# A nanobody against a GGDEF domain-containing protein

The surface this nanobody covers is part helix and part loop: a helical stretch bearing valines and a tyrosine lies beside a loop that presents proline, alanine and leucine. It belongs to our target, a bacterial GGDEF domain-containing protein.

Target sequence: MYTLSTTDQLTGLYNRRYVEEQLSKALSDYKESKVPFSLLMLDVDHFKSVNDVYGHDVGDKVLVNVSASIKDSVRSVDTPGRWGGEEFIVICMSDIEGATSNAEKLSKKIAEKDNSPAALVTVSIGVTPVLNKDSIDTVLKRVDQALYEAKNSGRNQVIIKLS

Starting nanobody: QVQLVESGGGLVQAGGSLRLSCTASGRTSSILQMAWFRQAPGKEREFLATVNVKNGSTYYMDSVKGRFTISRDKGKNTVYLQMDSLKPEDTAVYYCTAVEVTRDYLVYWGQGTQVTVSS

Predicted structure:
Amino acid sequence: MYTLSTTDQLTGLYNRRYVEEQLSKALSDYKESKVPFSLLMLDVDHFKSVNDVYGHDVGDKVLVNVSASIKDSVRSVDTPGRWGGEEFIVICMSDIEGATSNAEKLSKKIAEKDNSPAALVTVSIGVTPVLNKDSIDTVLKRVDQALYEAKNSGRNQVIIKLS
Amino acid sequence: QVQLVESGGGLVQAGGSLRLSCTASGRTSSILQMAWFRQAPGKEREFLATVNVKNGSTYYMDSVKGRFTISRDKGKNTVYLQMDSLKPEDTAVYYCTAVEVTRDYLVYWGQGTQVTVSS
């Protein structure tokens, strides 16, 4: 008998599979009862450069530190997870105003954390609220676009996409 | 845009000491960190120590902790690596780096200075 893990071994955040399950539940609840949620998608700025210069052990420490900041920024009703190698996601059980405020505070907290030997570690963050006609795919695509814009507009910032 | 010049390398007997210097010139106002690396013949480049140029915090790899000290001269854009209790295994080319993080993560490298520790 095998029990599926719900957490990422390096960071202790929820893994992608668990987050996908929780996103499906959040979307279902929204469609039935209009319980609002927003998504945050985060990407660690220049993470490849950190690994290339300082090595993967330092890169792993950066991921652990970013994850700790994410975990400290959420409530028990929220779902923080590791989406990919240097990508993180938060299902934030609030409207867009609350989610954006949380994302801005998180961005600042991460930038202020000491990640020695890495010099400066920041994240780019995309934020989007759930919309009436959303599927799992459309809300994820919209938050990815917001994140893409944050990275292309100079990184170390929060971009909101409402449509 | 940033140029780094290392000095202070040379030949020293085991147990001895050397002090390396690295001076940064050019557009240095955006530098956040300076660091030392080394590369022995046939080996991969090894990170050794950093100093944050804004707040002075230092970090050392375990292999050199307690023997090497990184420091800086705030007024001269110069960092130092004080190397004590040197071993033949410390023989390498030592490189200074400077890190600038803006839109890009830029790492500038010096040309290196040879350190040779004889037994």

Numbering runs sequentially along each chain and follows no antibody scheme. At the start, the binder's Leu32 and Gln33 in CDR1, and Thr50 and Tyr59 in CDR2, meet the target loop between Ser116 and Leu120. From CDR3, Tyr105 and Val107 reach the target helix. Every structure and change in binding here comes from a computer's assessment of predicted interfaces, with nothing measured.

Each variant is built on the best design so far, the working design, and compared with it. Mutations are always in the binder.

## CDR2 and CDR3, across loop and helix

What happens if we change Tyr59 to Asn and Val107 to Met together? The result is a large predicted loss. Tyr59 normally rests on the target's Ser116 and Pro117, and Val107 on its Val53, but this variant cannot be placed reliably. Either the missing ring or the longer methionine could be responsible.

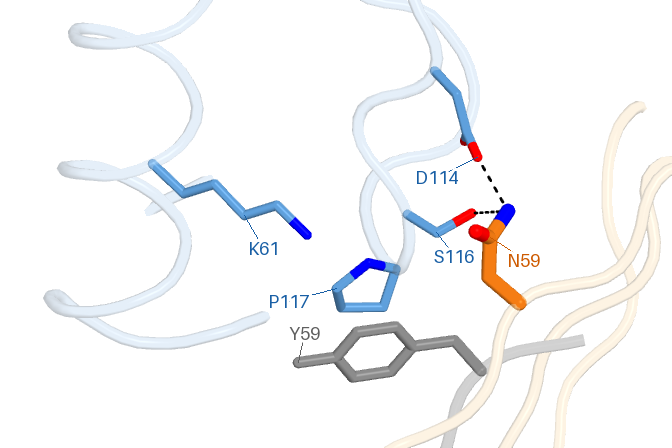
Tyr59 to Asn and Val107 to Met, with old side chains gray, new ones orange, and the target's Lys61, Asp114, Ser116 and Pro117 blue. Each close-up shows one of several predicted models, with close polar atoms joined by dashes; some don't hold up in repeat predictions, and the text doesn't count them.

How about Asp104 to Glu? Predicted binding is essentially unchanged, and we keep the aspartate. It only grazes the target's His46, and glutamate, with the same charge and one more carbon, finds no lasting contact.

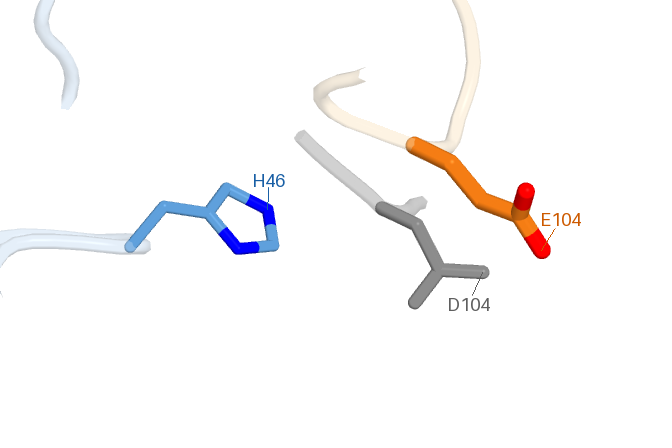
Asp104 to Glu beside the target's His46.

And Tyr59 to Pro, on its own? The modelled interaction gets weaker, and the binding geometry becomes uncertain. Proline probably cannot replace the flat ring lying against the target's Ser116 and Pro117, and it may also strain the binder's backbone.

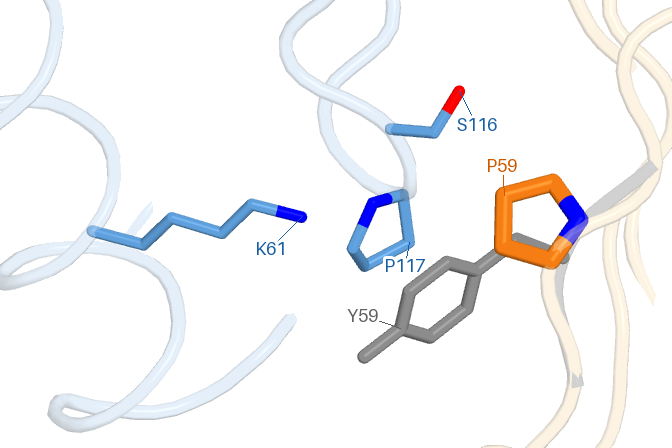
Tyr59 to Pro, laid onto the earlier pose, with the target's Lys61, Ser116 and Pro117.

What does Val107 to Ala do? It brings a predicted gain, so Ala107 enters the working design. Alanine touches the target's Val53 just as valine does, while the binder's Tyr59 picks up a hydrogen bond to the target's Lys61. Perhaps a lone methyl group lets the nanobody settle more comfortably against the helix.

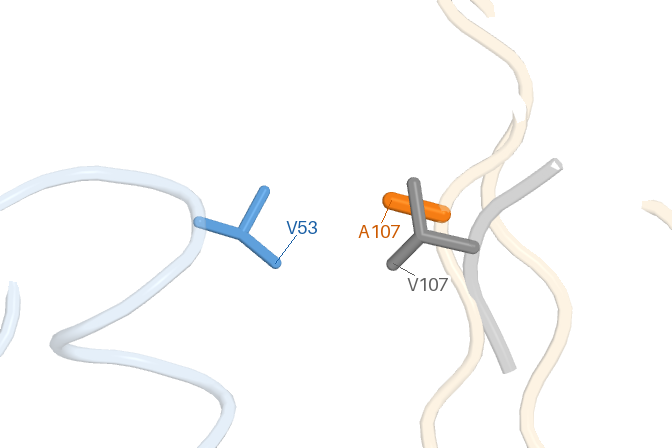
Val107 to Ala beside the target's Val53.

## Around the target's Tyr54, and out to the rim

Suppose we change Gln33 to Ala and Val99 to Ile: which way does it go? The pair is predicted to strengthen binding, and both are carried forward. Gln33 hydrogen-bonds to the target's Tyr54 and Pro117 backbone, whereas alanine merely brushes its Ala119. Isoleucine sits against the target's Tyr54 and Ala119, which valine hardly reaches.

The target's Tyr54 also finds a new hydrogen-bond partner in the binder's Tyr105. These gains seem to outweigh the losses, which include Tyr59's bond to the target's Lys61 and the binder's Phe47 contact with the target's Pro117. This variant alone cannot divide the credit between its mutations.

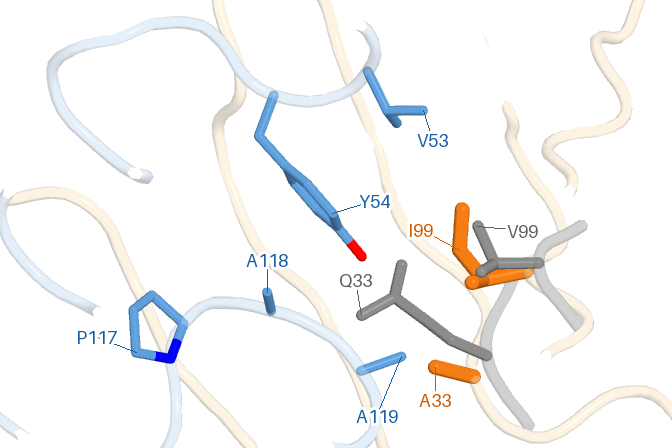
Gln33 to Ala and Val99 to Ile among the target's Val53, Tyr54, Pro117 and Ala119.

Does Asn55 to Thr, in CDR2, make a difference? It gives a predicted loss. Neither residue holds a steady contact with the target, so nothing local explains this. Elsewhere, the binder gains contacts with the target's Pro117 and Asp114 but loses the hydrogen bond from Tyr105 to the target's Tyr54, which may matter more.

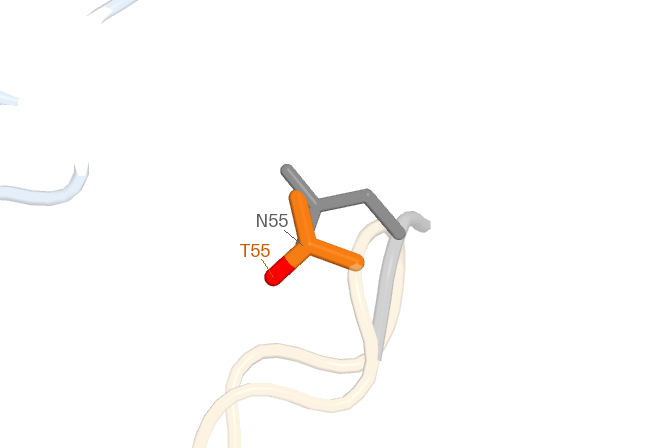
Asn55 to Thr, with no target residue near enough to draw.

What should we expect from Asp104 to Gln with Tyr105 to Arg? The modelled interaction gets much weaker, leaving no dependable pose. Asp104 is marginal to the interface, but Tyr105 nestles among the target's His46, Ser49, Val50, Tyr54 and Ala119, hydrogen-bonding to that tyrosine and the alanine's backbone. A flexible, charged arginine is a likely misfit there, although the two mutations are not separated.

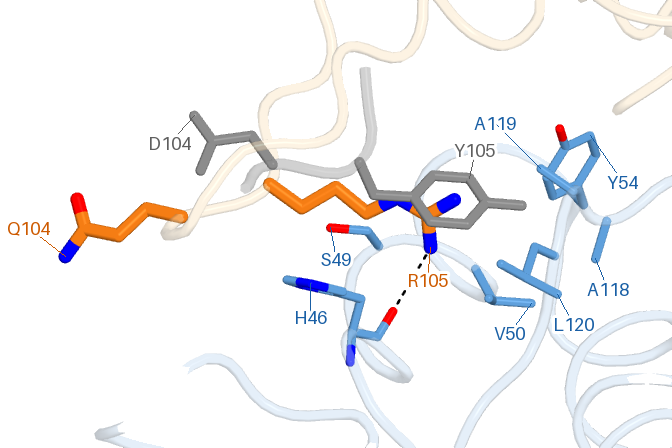
Asp104 to Gln and Tyr105 to Arg near the target's His46, Ser49, Val50, Tyr54 and Ala119.

## Along the target's Pro117 loop

Where does Thr50 to Trp take us? The modelled interaction gets stronger, and Trp50 joins the working design. Threonine only skims the target's Ser116 and Pro117. Tryptophan hydrogen-bonds to that serine's backbone and lies against the target's Ala118 and Ala119, though the binder's Ile99 loses touch with the latter. An indole offers a broad nonpolar face and an NH donor, which plausibly suits a loop with small side chains and accessible backbone.

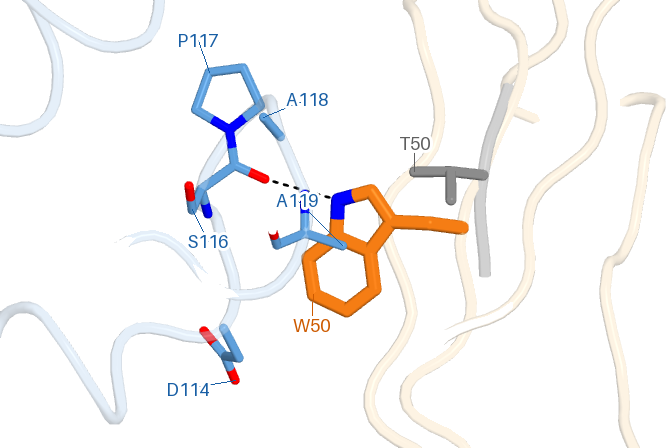
Thr50 to Trp along the target's Asp114 through Ala119.

How does Tyr59 to Ile fare? It is predicted to weaken binding sharply. Tyrosine now spans the target's Asn115, Ser116 and Pro117, while the isoleucine variant has no trustworthy placement. Being hydrophobic is apparently not enough here.

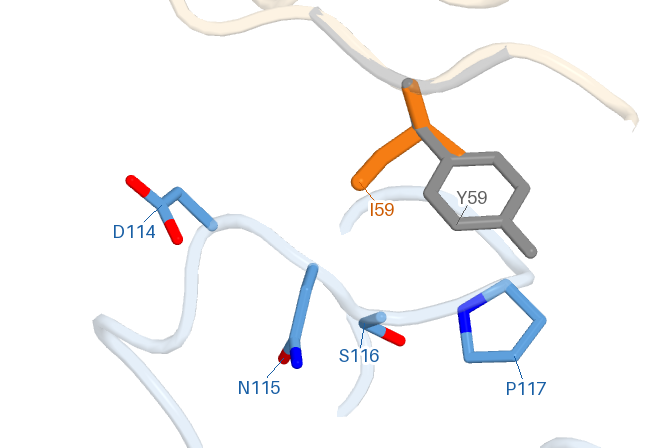
Tyr59 to Ile, laid onto the earlier pose, with the target's Asp114 through Pro117.

What of Ala33 to Arg? A large predicted loss follows. In the working design, alanine touches the target's Leu120; with arginine, the arrangement of the complex is uncertain. A long, charged side chain probably fits poorly in this nonpolar spot.

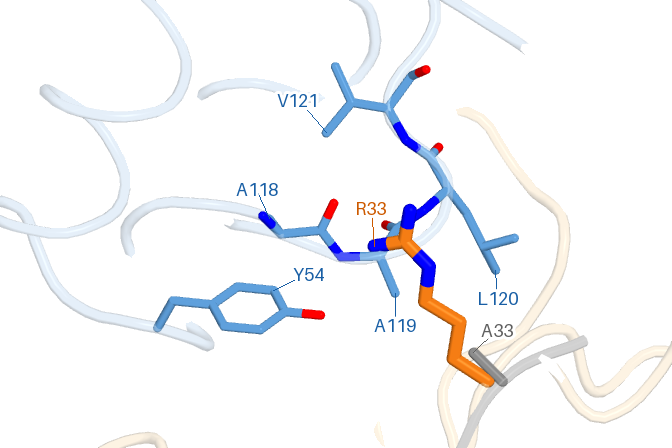
Ala33 to Arg, laid onto the earlier pose, with the target's Tyr54 and Ala118 through Val121.

What if we exchange one aromatic for another, Tyr59 to Trp? The modelled interaction gets far weaker. No convincing pose replaces tyrosine's fit along the target's Asn115 to Pro117, which suggests that ring size, shape or the hydroxyl matters beyond aromatic character.

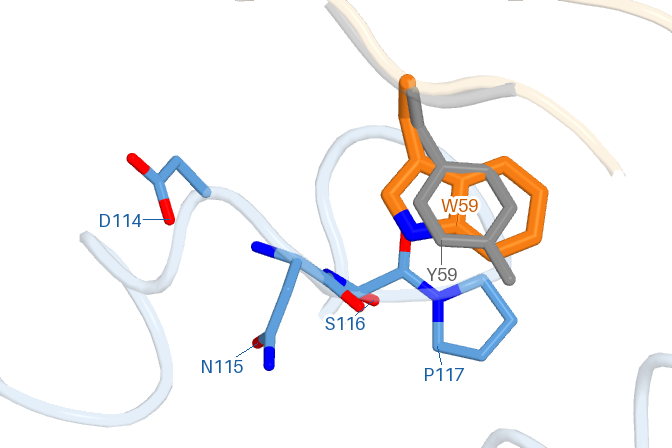
Tyr59 to Trp, laid onto the earlier pose, with the target's Asp114 through Pro117.

## CDR3 against the helix

What comes of Tyr105 to Phe, which removes a hydroxyl? The predicted loss is large, and the binder can no longer be positioned with confidence. Phenylalanine keeps the ring, but its side chain cannot hydrogen-bond. Tyrosine's bonds to the target's Tyr54 and Ala119 backbone therefore look central to this site.

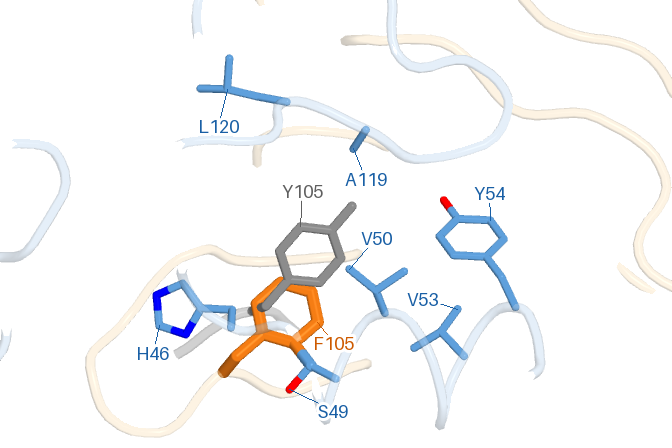
Tyr105 to Phe among the target's His46, Ser49, Val50, Tyr54 and Ala119.

And if we change Ala107 to Phe? This is predicted to weaken binding greatly. Alanine's contact with the target's Val53 gives way to an unresolved pose. Since alanine also outperforms valine, space against the helix is probably tight.

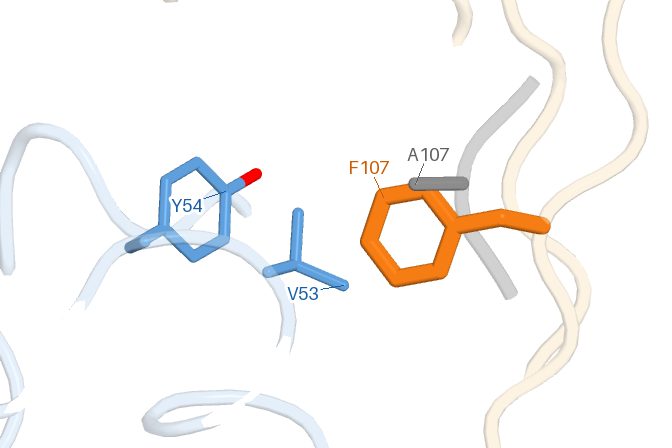
Ala107 to Phe beside the target's Val53 and Tyr54.

## CDR1 and CDR2, between helix and loop

How does an uncharged replacement, Ala33 to Met, turn out? It produces a large predicted loss. Alanine's contact with the target's Leu120 has no reliably modelled counterpart. With methionine and arginine both faring badly, size seems a better explanation than charge alone.

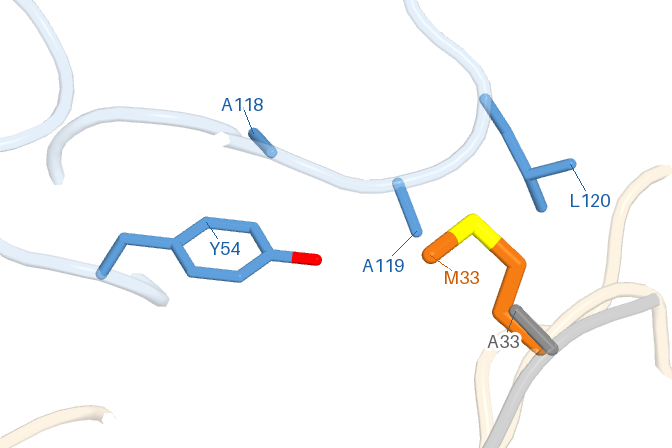
Ala33 to Met, laid onto the earlier pose, with the target's Tyr54, Ala118, Ala119 and Leu120.

What do Trp50 to Gln and Tyr59 to Asp do together? The modelled interaction becomes much weaker. Glutamine trades tryptophan's contacts for hydrogen bonds to the target's Tyr54 and Pro117 backbone, and aspartate still touches its Ser116 and Pro117 but no longer Asn115. Among other shifts, the binder's Leu32 and Val101 leave the target's Leu120. The new contacts apparently cannot make up for two aromatic surfaces, though we cannot say which mutation costs more.

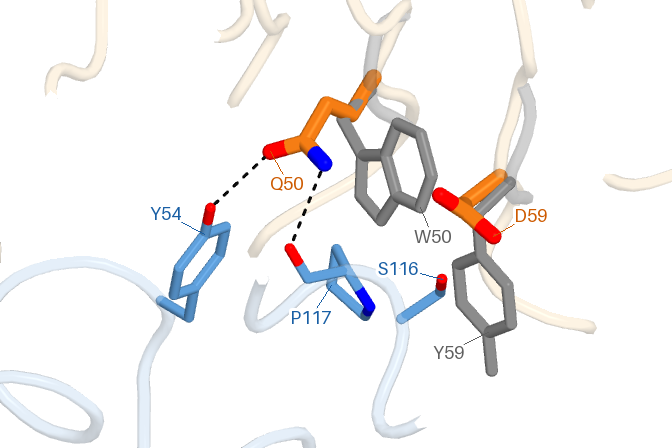
Trp50 to Gln and Tyr59 to Asp, the old binder laid onto the new pose, with the target's Tyr54, Ser116 and Pro117.

What happens with Ala33 to Gln, restoring the starting residue? We get a predicted loss. Glutamine gives up alanine's contact with the target's Leu120, touches its Ala119 and hydrogen-bonds to its Tyr54. Meanwhile the binder's Tyr105 loses its own bond to that tyrosine, and Trp50 comes off the target's Ala118 and Ala119.

New links from the binder's Asp62 and Asp104 to the target's Lys61 and His46, respectively, do not compensate. Alanine itself is thus favored in this setting, perhaps because it leaves its neighbors room to make their contacts.

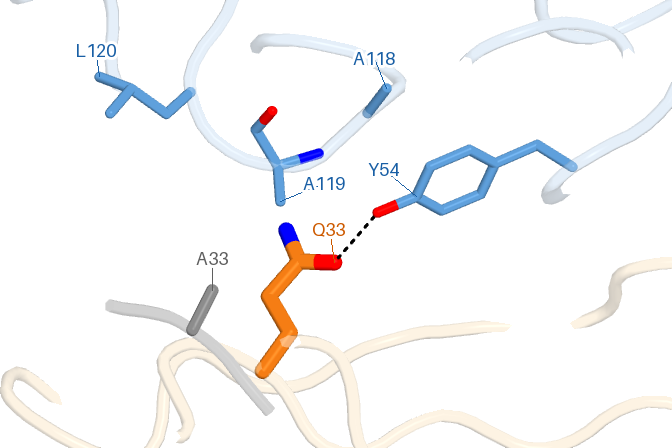
Ala33 to Gln near the target's Tyr54, Ala118, Ala119 and Leu120.

## The whole interface

The best design overall carries Gln33 to Ala, Thr50 to Trp, Val99 to Ile and Val107 to Ala. Its interface is confidently modelled, with a large predicted gain over the start.

Final nanobody: QVQLVESGGGLVQAGGSLRLSCTASGRTSSILAMAWFRQAPGKEREFLAWVNVKNGSTYYMDSVKGRFTISRDKGKNTVYLQMDSLKPEDTAVYYCTAIEVTRDYLAYWGQGTQVTVSS

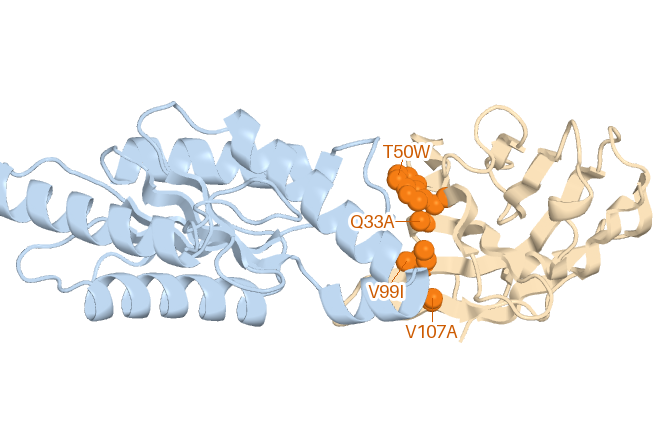
The final complex, target pale blue and binder pale orange, with side chains that differ from the start as orange spheres.

So what does this target want from a binder? The predictions favor three particular aromatics: Tyr105 linking the target's helix and loop through hydrogen bonds, Trp50 covering the loop's alanines while bonding to its backbone, and Tyr59 lying along the target's Asn115 to Pro117. Around them, the binder's Leu32 and Val101 meet the target's Leu120, and framework residues Phe37, Phe47 and Met61 cover the helix, although no mutation tests these supporting contacts.

At binder positions 33 and 107, the predictions favor alanine. Isoleucine at 99 is compatible, but its own contribution is unknown. What they advise against is adding bulk at 33 or 107, replacing Tyr59 even with tryptophan, or taking the hydroxyl from Tyr105.